# An antibody Fv against an archaeal acylphosphatase

A lysine on the surface of this archaeal acylphosphatase meets a pair of aspartates and a phenylalanine from the starting antibody. No binding measurements enter this account; every structure and outcome is predicted.

Target: MDEIQSLFKERARIHILVYGKVQGVFFRDYTKKEADKLGLTGWVKNIDDAVEIIAEGDKTKLREFILNCQKGNPLSKVEKTDYKWEEYTGKFDRFFINY

Starting design: VH: DVQLQESGPSLVKPSQTLSLTCSVTGDSITDDDWSWIRKFPGNRLEYMGFVSYSGGTNYNPSLKSRISITRDTSKNQYYLDLNSVTTEDTATYYCANDSQYYWGQGTLVTVSA VL: DIVLTQSPATLSVTPGNSVSLSCRASQSVDFFLHWYQQKSHESPRLLIKYADTRESGIPSRFSGSGSGTDFTLSINSVETEDFGMYFCQQVKGNPRTFGGGTKLEIK

Computed backbone of the complex, before any changes:
């Protein structure tokens, strides 16, 4: 039925790169808190001079999550947020921080 | 249910500071970011800025020298101070949450001698 | 600032007919565009978020489309309670900015 299909519709995956003053300022902790609030799964980690994120879940919640990453937490200064939609995998059961 | 209500004076003289309070019930202000928006005569809306869940602020650059948004978590309130007002600051002032889903009813503030 | 231009300024319609409202941005805002309704003496009401996602409790006759710089709010079979002001808002740039509005009125 359409209602059951609607429950599993709009699942998506995004790959995000966040640049700026985003390392050593609790940005990954912020990211996990926001993802958990939105019911998203995936991970966040520091790479080179950026923060890399993979997030999966409801597409509307993922759109909100991108905006939250662009806003950042008070100690951070986000200068650029690049993102790419990818095919949903369903491989994650939680959102976690890679240290 | 989250409810927001603006309070403060309805008349402010030019060069003074416009000060408003937003009282929030049904949610803790530490659980969201909280905004001020104003609507001028003639239906122009302006986003003024926000105070974050942790107390940080972000202001519209056009207002940055005059605006202050603060909060008191013990009273579950946040505040707008707008310094050095002119008649051009006459507007209906709204408080709202970050997603702008919850709005107060608005309060008209007139700046007049 | 990112400028949003709404057209037309006023749109007269007979109830039961359908309309489309335009919002154009001075630079790309991707999908970070919201639509609001404001009736006389009321606060703005969020209708559509992120260009195309209808907010909970909003009737299905409202829909949004577009991305980048060109956005449309569509109202199928306009009802008498739909008359009022409609605003678009972009939330990508700092500051967030609103369009000048479209007044939807009875023909």
């Amino acid at each position: 039925m359409d209602e059951i299909q609607s429950l599993f519709k709009e699942r998506a995956r995004i790959h995000i790169l966040v640049y700026g003053k985003v390392q050593g300022v609790f940005f990954r902790d912020y990211t996990k808190k926001e993802a958990d609030k939105l019911g998203l799964t995936g991970w966040v980690k520091n790479i080179d001079d950026a923060v890399e994120i993979i997030a999966e879940g409801d597409k509307t919640k993922l759109r909100e999550f991108i905006l939250n990453c662009q806003k950042g937490n008070p100690l951070s200064k986000v200068e650029k947020t690049d993102y790419k939609w990818e095919e949903y995998t369903g491989k994650f059961d939680r959102f976690f921080i890679n240290y | 249910d989250v409810q927001l209500q603006e309070s403060g004076p309805s008349l402010v003289k030019p060069s003074q500071t416009l000060s408003l309070t937003c009282s929030v019930t049904g949610d803790s202000i530490t659980d969201d970011d909280w905004s001020w928006i104003r609507k001028f005569p003639g239906n122009r809306l302006e986003y003024m800025g926000f105070v974050s869940y942790s107390g940080g602020t972000n202001y519209n650059p056009s207002l940055k020298s005059r605006i202050s948004i603060t909060r008191d978590t013990s009273k579950n309130q946040y505040y707008l101070d707008l310094n050095s007002v002119t008649t051009e600051d006459t507007a209906t002032y709204y408080c709202a949450n970050d997603s702008q889903y919850y709005w107060g009813q608005g309060t008209l503030v007139t700046v007049s001698a | 600032d990112i400028v949003l231009t709404q057209s037309p300024a006023t749109l007269s319609v007979t109830p039961g007919n359908s309309v489309s409202l335009s919002c154009r941005a001075s630079q790309s805002v991707d999908f970070f565009l919201h639509w609001y309704q404001q009736k006389s003496h009321e606060s703005p009401r969020l209708l559509i978020k992120y260009a195309d996602t209808r907010e909970s409790g909003i009737p299905s006759r409202f829909s949004g489309s577009g991305s980048g710089t060109d956005f449309t709010l569509s109202i199928n079979s306009v009802e008498t309670e739909d008359f009022g002001m409609y605003f678009c808002q972009q939330v990508k740039g700092n500051p967030r900015t609103f369009g000048g509005g479209t007044k939807l009125e009875i023909k």

H: and L: mark the antibody's heavy and light chains, each numbered sequentially; unprefixed residues are the target's. The lysine is K71, met by H:D33, H:D98 and H:F50, while the light chain covers the helix leading up to it. Each design is compared with the parent, the best so far.

## Design 1: L:K92T

Problem: Predict the consequence of L:K92T for target engagement.

Solution: Probably stronger engagement. In CDR-L3, the lysine makes a backbone hydrogen bond with Q70. Threonine also hydrogen-bonds to Q70, and its short polar side chain may fit there more economically. Although L:T53 loses contact with T60, this becomes the parent.

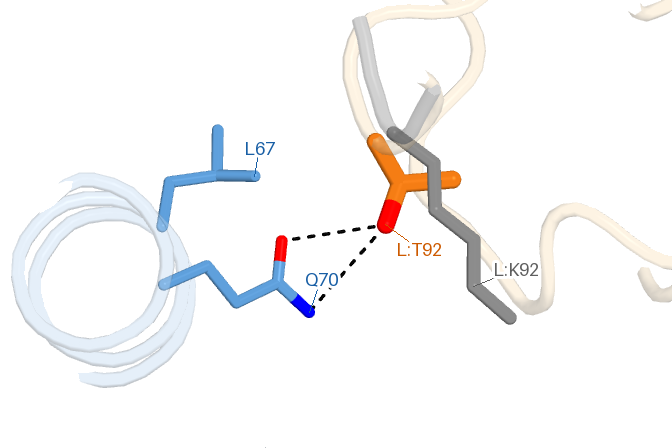
L:K92T near L67 and Q70, with the old side chain gray, the new one orange and target residues blue. Throughout, dashed lines are the polar contacts of just the one model drawn; some don't hold up in repeat predictions, and the text doesn't count them.

## Design 2: L:K49Q+L:T92Q

Problem: How is binding affected by L:K49Q+L:T92Q?

Solution: Very negatively, in the prediction. Framework position L:49 only grazes T60 with either side chain. At L:92, the longer glutamine loses the Q70 hydrogen bond and merely brushes L67, Q70 and Y83. That loss is a plausible cause, though the swaps are not separated.

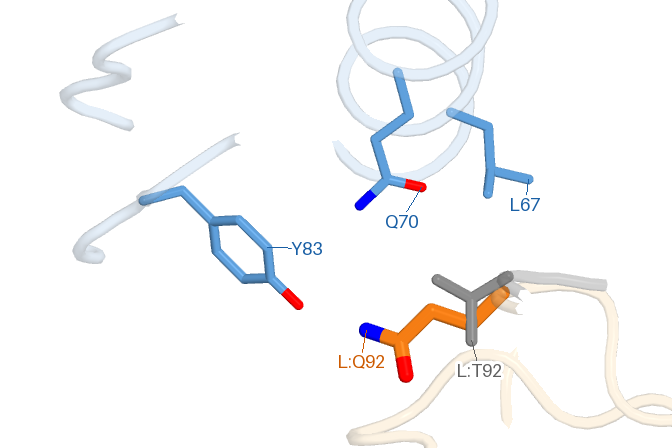
L:T92Q near L67, Q70 and Y83.

## Design 3: H:D33V+L:D52N

Problem: Describe the predicted binding consequence of H:D33V+L:D52N in brief.

Solution: Steep decline. In the parent, H:D33 in CDR-H1 forms a salt bridge with K71, and L:D52 in CDR-L2 forms one with R63. Neutral replacements can form neither, which may explain why no reliable pose emerges.

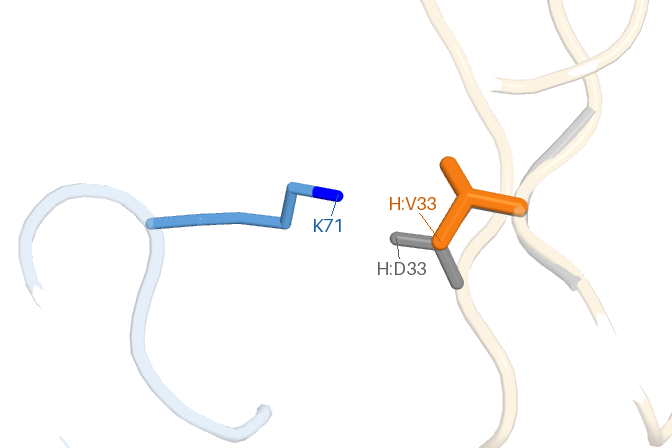
H:D33V near K71, with the variant laid onto the parent's pose.

## Design 4: L:Y50S

Problem: What is the expected effect of L:Y50S on binding?

Solution: Expected to diminish binding. This CDR-L2 tyrosine lies across T60, R63, E64 and L67. Serine offers only a backbone hydrogen bond with R63. L:K49 gains a salt bridge to E64 and L:T53 regains T60, but these apparently cannot replace the ring.

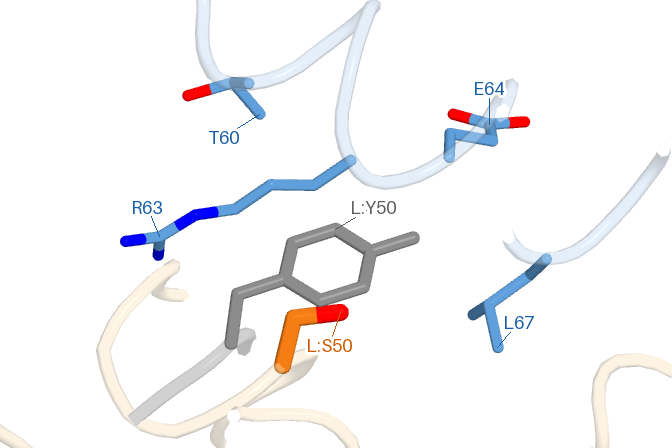
L:Y50S near T60, R63, E64 and L67.

## Design 5: H:D31W+L:F31W

Problem: Tag the prediction for H:D31W+L:F31W as better, worse or tie.

Solution: Worse, by far. H:D31 in CDR-H1 hardly reaches K37, whereas L:F31 in CDR-L1 rests against R63 and W85. The variant has no dependable pose. Tryptophan may be too bulky at either position.

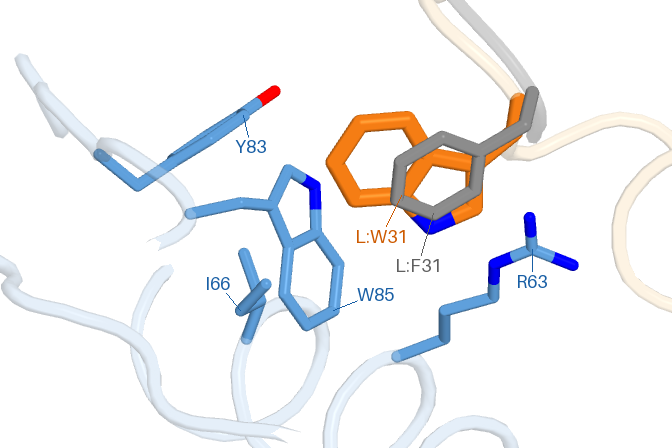
L:F31W near R63, I66, Y83 and W85.

## Design 6: L:Y50P+L:R54S

Problem: Predict how L:Y50P+L:R54S affects target engagement.

Solution: Probably much weaker engagement. Proline removes the ring covering T60, R63, E64 and L67 and may distort CDR-L2. Serine replaces an arginine in that loop that skims M1, D2 and Q5. With the pose uncertain, the blame cannot be divided.

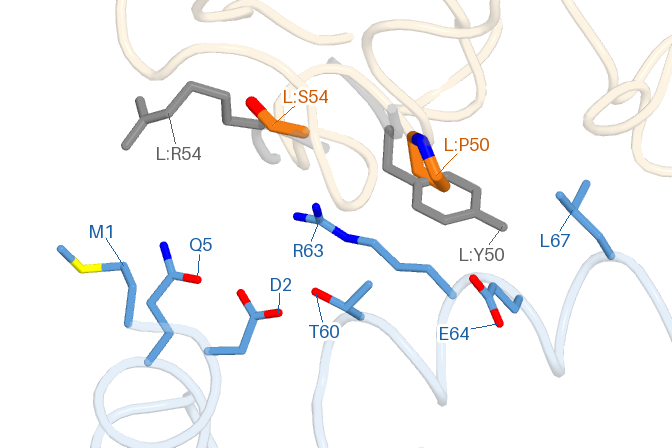
L:Y50P+L:R54S near M1, D2, Q5, T60, R63, E64 and L67.

## Design 7: H:D31E+L:F31D

Problem: How is binding affected by H:D31E+L:F31D?

Solution: It isn't, really, according to the prediction. H:E31 loses the faint touch on K37. L:D31 gives up W85 but stays against R63 and forms a salt bridge with it, so charge pairing may offset the missing ring. L:F32 also gains R63, while L:Y50 loses E64. The parent stays.

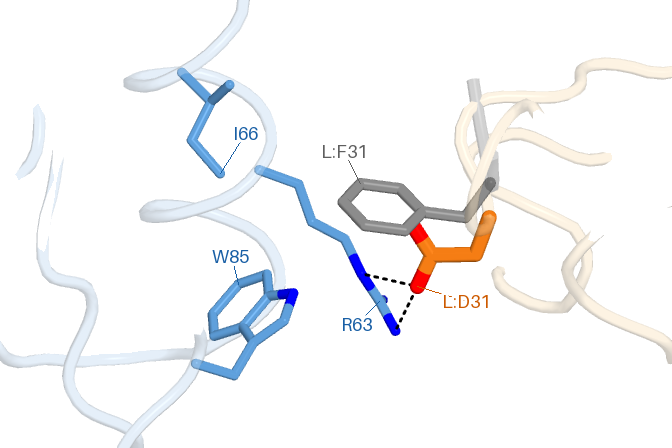
L:F31D near R63, I66 and W85.

## Design 8: L:V91I

Problem: Describe the predicted binding consequence of L:V91I in brief.

Solution: Sharp decline. This CDR-L3 valine sits against L67, and with isoleucine no trustworthy pose is found. The swap keeps the hydrophobic character and adds just one carbon, suggesting a tight space.

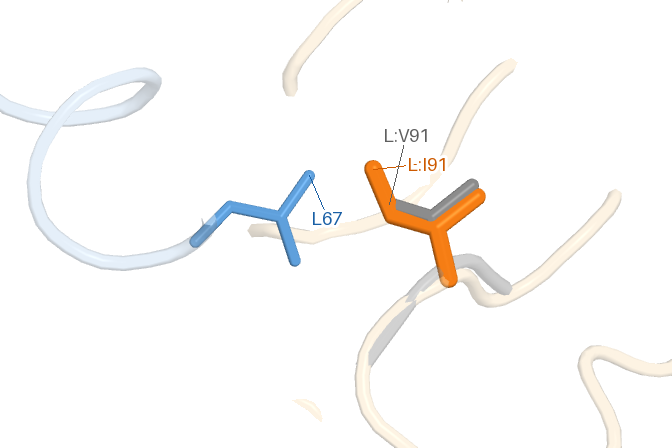
L:V91I beside L67.

## Design 9: H:Y53F+L:F31W

Problem: What is the expected effect of H:Y53F+L:F31W on binding?

Solution: Expected to diminish binding greatly. H:Y53 in CDR-H2, which leans on Y30, loses its hydroxyl, and the ring against R63 and W85 grows. The pose is unresolved. L:F31W also appears in design 5, making it a suspect, but it is never tested alone.

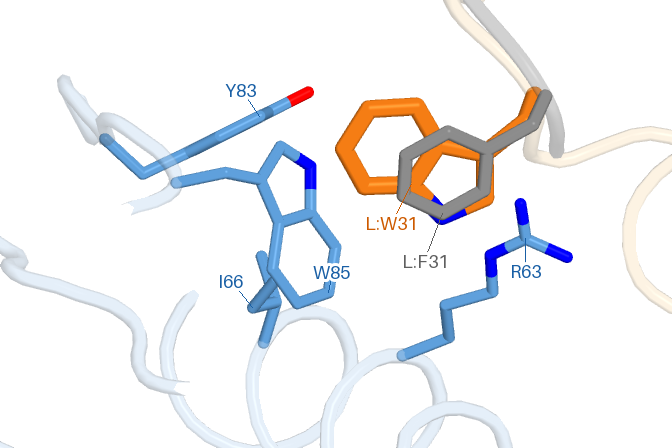
L:F31W near R63, I66, Y83 and W85.

## Design 10: H:F50Y+L:F32Q

Problem: Tag the prediction for H:F50Y+L:F32Q as better, worse or tie.

Solution: Much worse. H:F50 in CDR-H2 presses against K71, and L:F32 in CDR-L1 covers I66, L67 and Y83. The variant cannot be placed with confidence. Polar glutamine seems ill suited to that hydrophobic patch, though the added hydroxyl near K71 could also interfere.

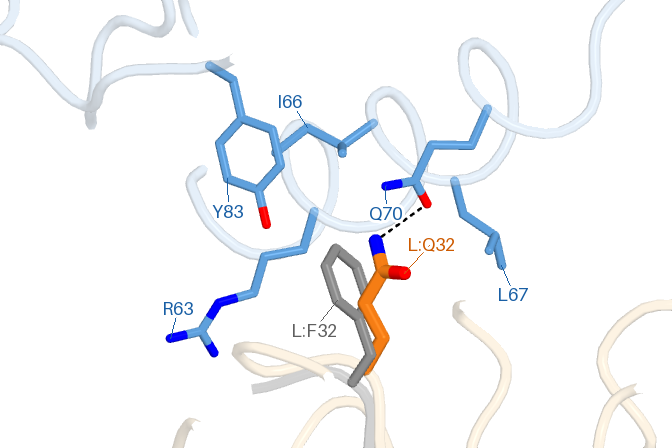
L:F32Q near R63, I66, L67, Q70 and Y83.

## Design 11: L:E55D

Problem: Predict the consequence of L:E55D for target engagement.

Solution: Probably no change in engagement. This CDR-L2 glutamate only brushes D2, and the shorter aspartate makes no lasting contact, so little seems at stake. Elsewhere H:Y53 gains P74, and L:T53 takes over T60 from L:Y50. The parent stays.

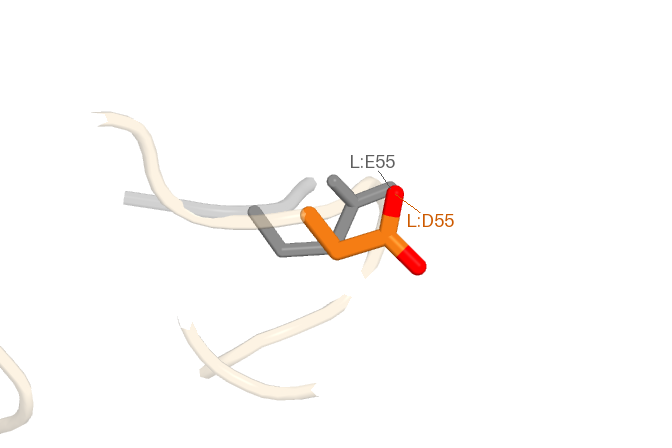
L:E55D, with no target residue close enough to draw.

## Design 12: H:Y53W+L:F32Q

Problem: How is binding affected by H:Y53W+L:F32Q?

Solution: Very negatively, as modelled. The ring against Y30 grows, the ring over I66, L67 and Y83 disappears, and no convincing pose results. Sharing L:F32Q with design 10 points toward that swap without clearing H:Y53W.

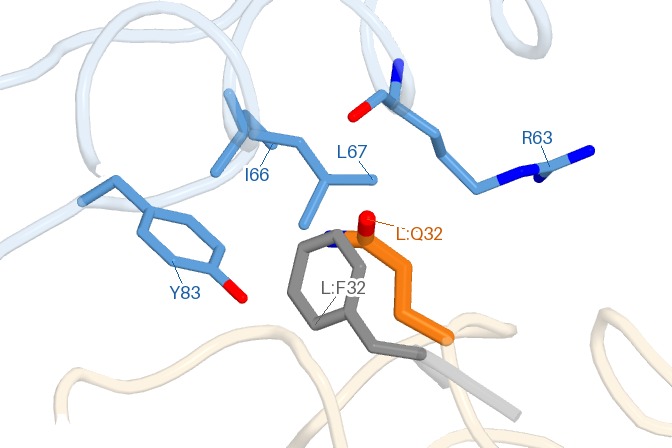
L:F32Q near R63, I66, L67 and Y83.

## Design 13: L:Y50I

Problem: Describe the predicted binding consequence of L:Y50I.

Solution: Decline. Isoleucine keeps R63 and E64 but loses T60 and L67. The pose shifts, bringing H:Y53 onto P74 and parting L:R96 from the like-charged K71, yet neither appears to compensate. Together with design 4, this suggests that L:50 needs a broad ring.

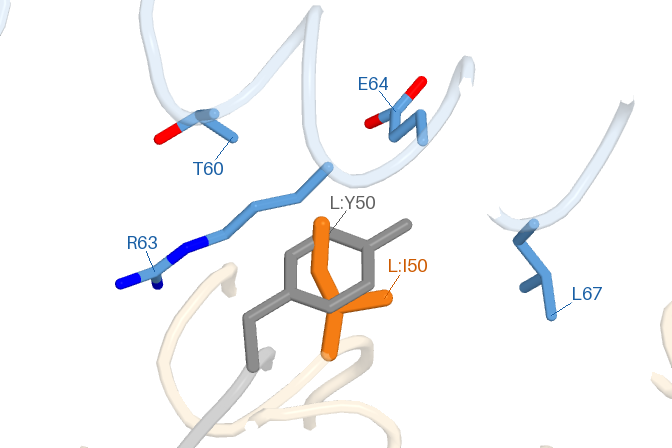
L:Y50I near T60, R63, E64 and L67.

## Design 14: H:G56A+L:Y50F

Problem: What is the expected effect of H:G56A+L:Y50F on binding?

Solution: Expected to enhance binding. In CDR-H2, alanine's methyl group settles against P74, which glycine scarcely reaches. L:F50 retains T60, R63, E64 and L67, so the hydroxyl looks dispensable. Either swap could supply the gain, and both pass into the new parent.

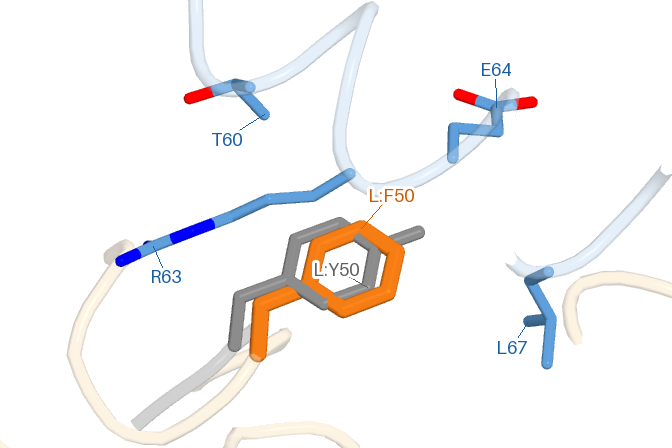
L:Y50F near T60, R63, E64 and L67.

## Design 15: H:S52M+H:A56G

Problem: Tag the prediction for H:S52M+H:A56G as better, worse or tie.

Solution: Better. In CDR-H2, serine only grazes P74, while the long, nonpolar methionine lies against both K71 and P74. Restoring glycine at H:56 loosens its own P74 contact but may make room. H:Y53 gains packing with K33 and a hydrogen bond to E34, and H:S54 meets P74. Both swaps are kept, their contributions unseparated.

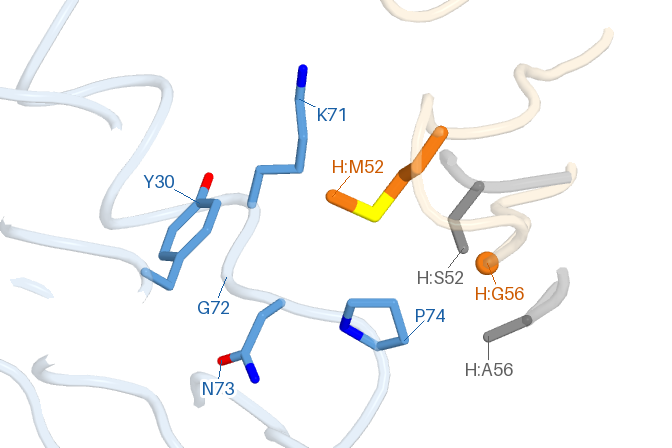
H:S52M+H:A56G near Y30, K71, G72, N73 and P74.

## The final design

Design 15 is the best overall, carrying H:S52M+L:Y50F+L:K92T. It is predicted to bind far better than the start, with a confidently modelled interface.

Final design: VH: DVQLQESGPSLVKPSQTLSLTCSVTGDSITDDDWSWIRKFPGNRLEYMGFVMYSGGTNYNPSLKSRISITRDTSKNQYYLDLNSVTTEDTATYYCANDSQYYWGQGTLVTVSA VL: DIVLTQSPATLSVTPGNSVSLSCRASQSVDFFLHWYQQKSHESPRLLIKFADTRESGIPSRFSGSGSGTDFTLSINSVETEDFGMYFCQQVTGNPRTFGGGTKLEIK

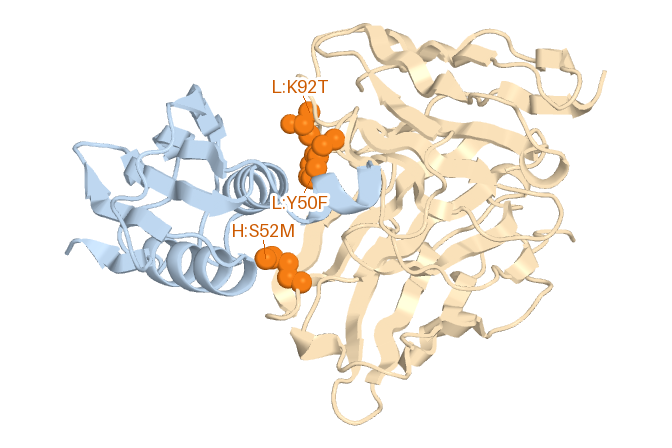
The final complex, with the target pale blue, the binder pale orange and side chains that differ from the start as orange spheres.

## What this target wants

Around K71, the predictions favor acids at H:33 and H:98, with H:F50 alongside and H:M52 reaching to P74. H:Y53 extends the interface to K33 and E34. L:R96 remains near K71, a possible repulsion.

Along the helix, they favor aromatic rings at L:50, over T60, R63, E64 and L67, and at L:32, over I66, L67 and Y83. L67 suits a compact valine at L:91, and Q70 a short hydrogen-bonding threonine at L:92. L:D52 pairs with R63, which accepts phenylalanine or, in one paired swap, aspartate at L:31. The final model also has salt bridges from L:K49 to E64 and L:R54 to D2, and a hydrogen bond from L:D30 to Y83.

The predictions argue against enlarging L:V91 or removing the L:50 ring. On evidence from paired swaps only, they also disfavor tryptophan at L:31, glutamine at L:32 or L:92, and neutralizing H:D33 and L:D52 together.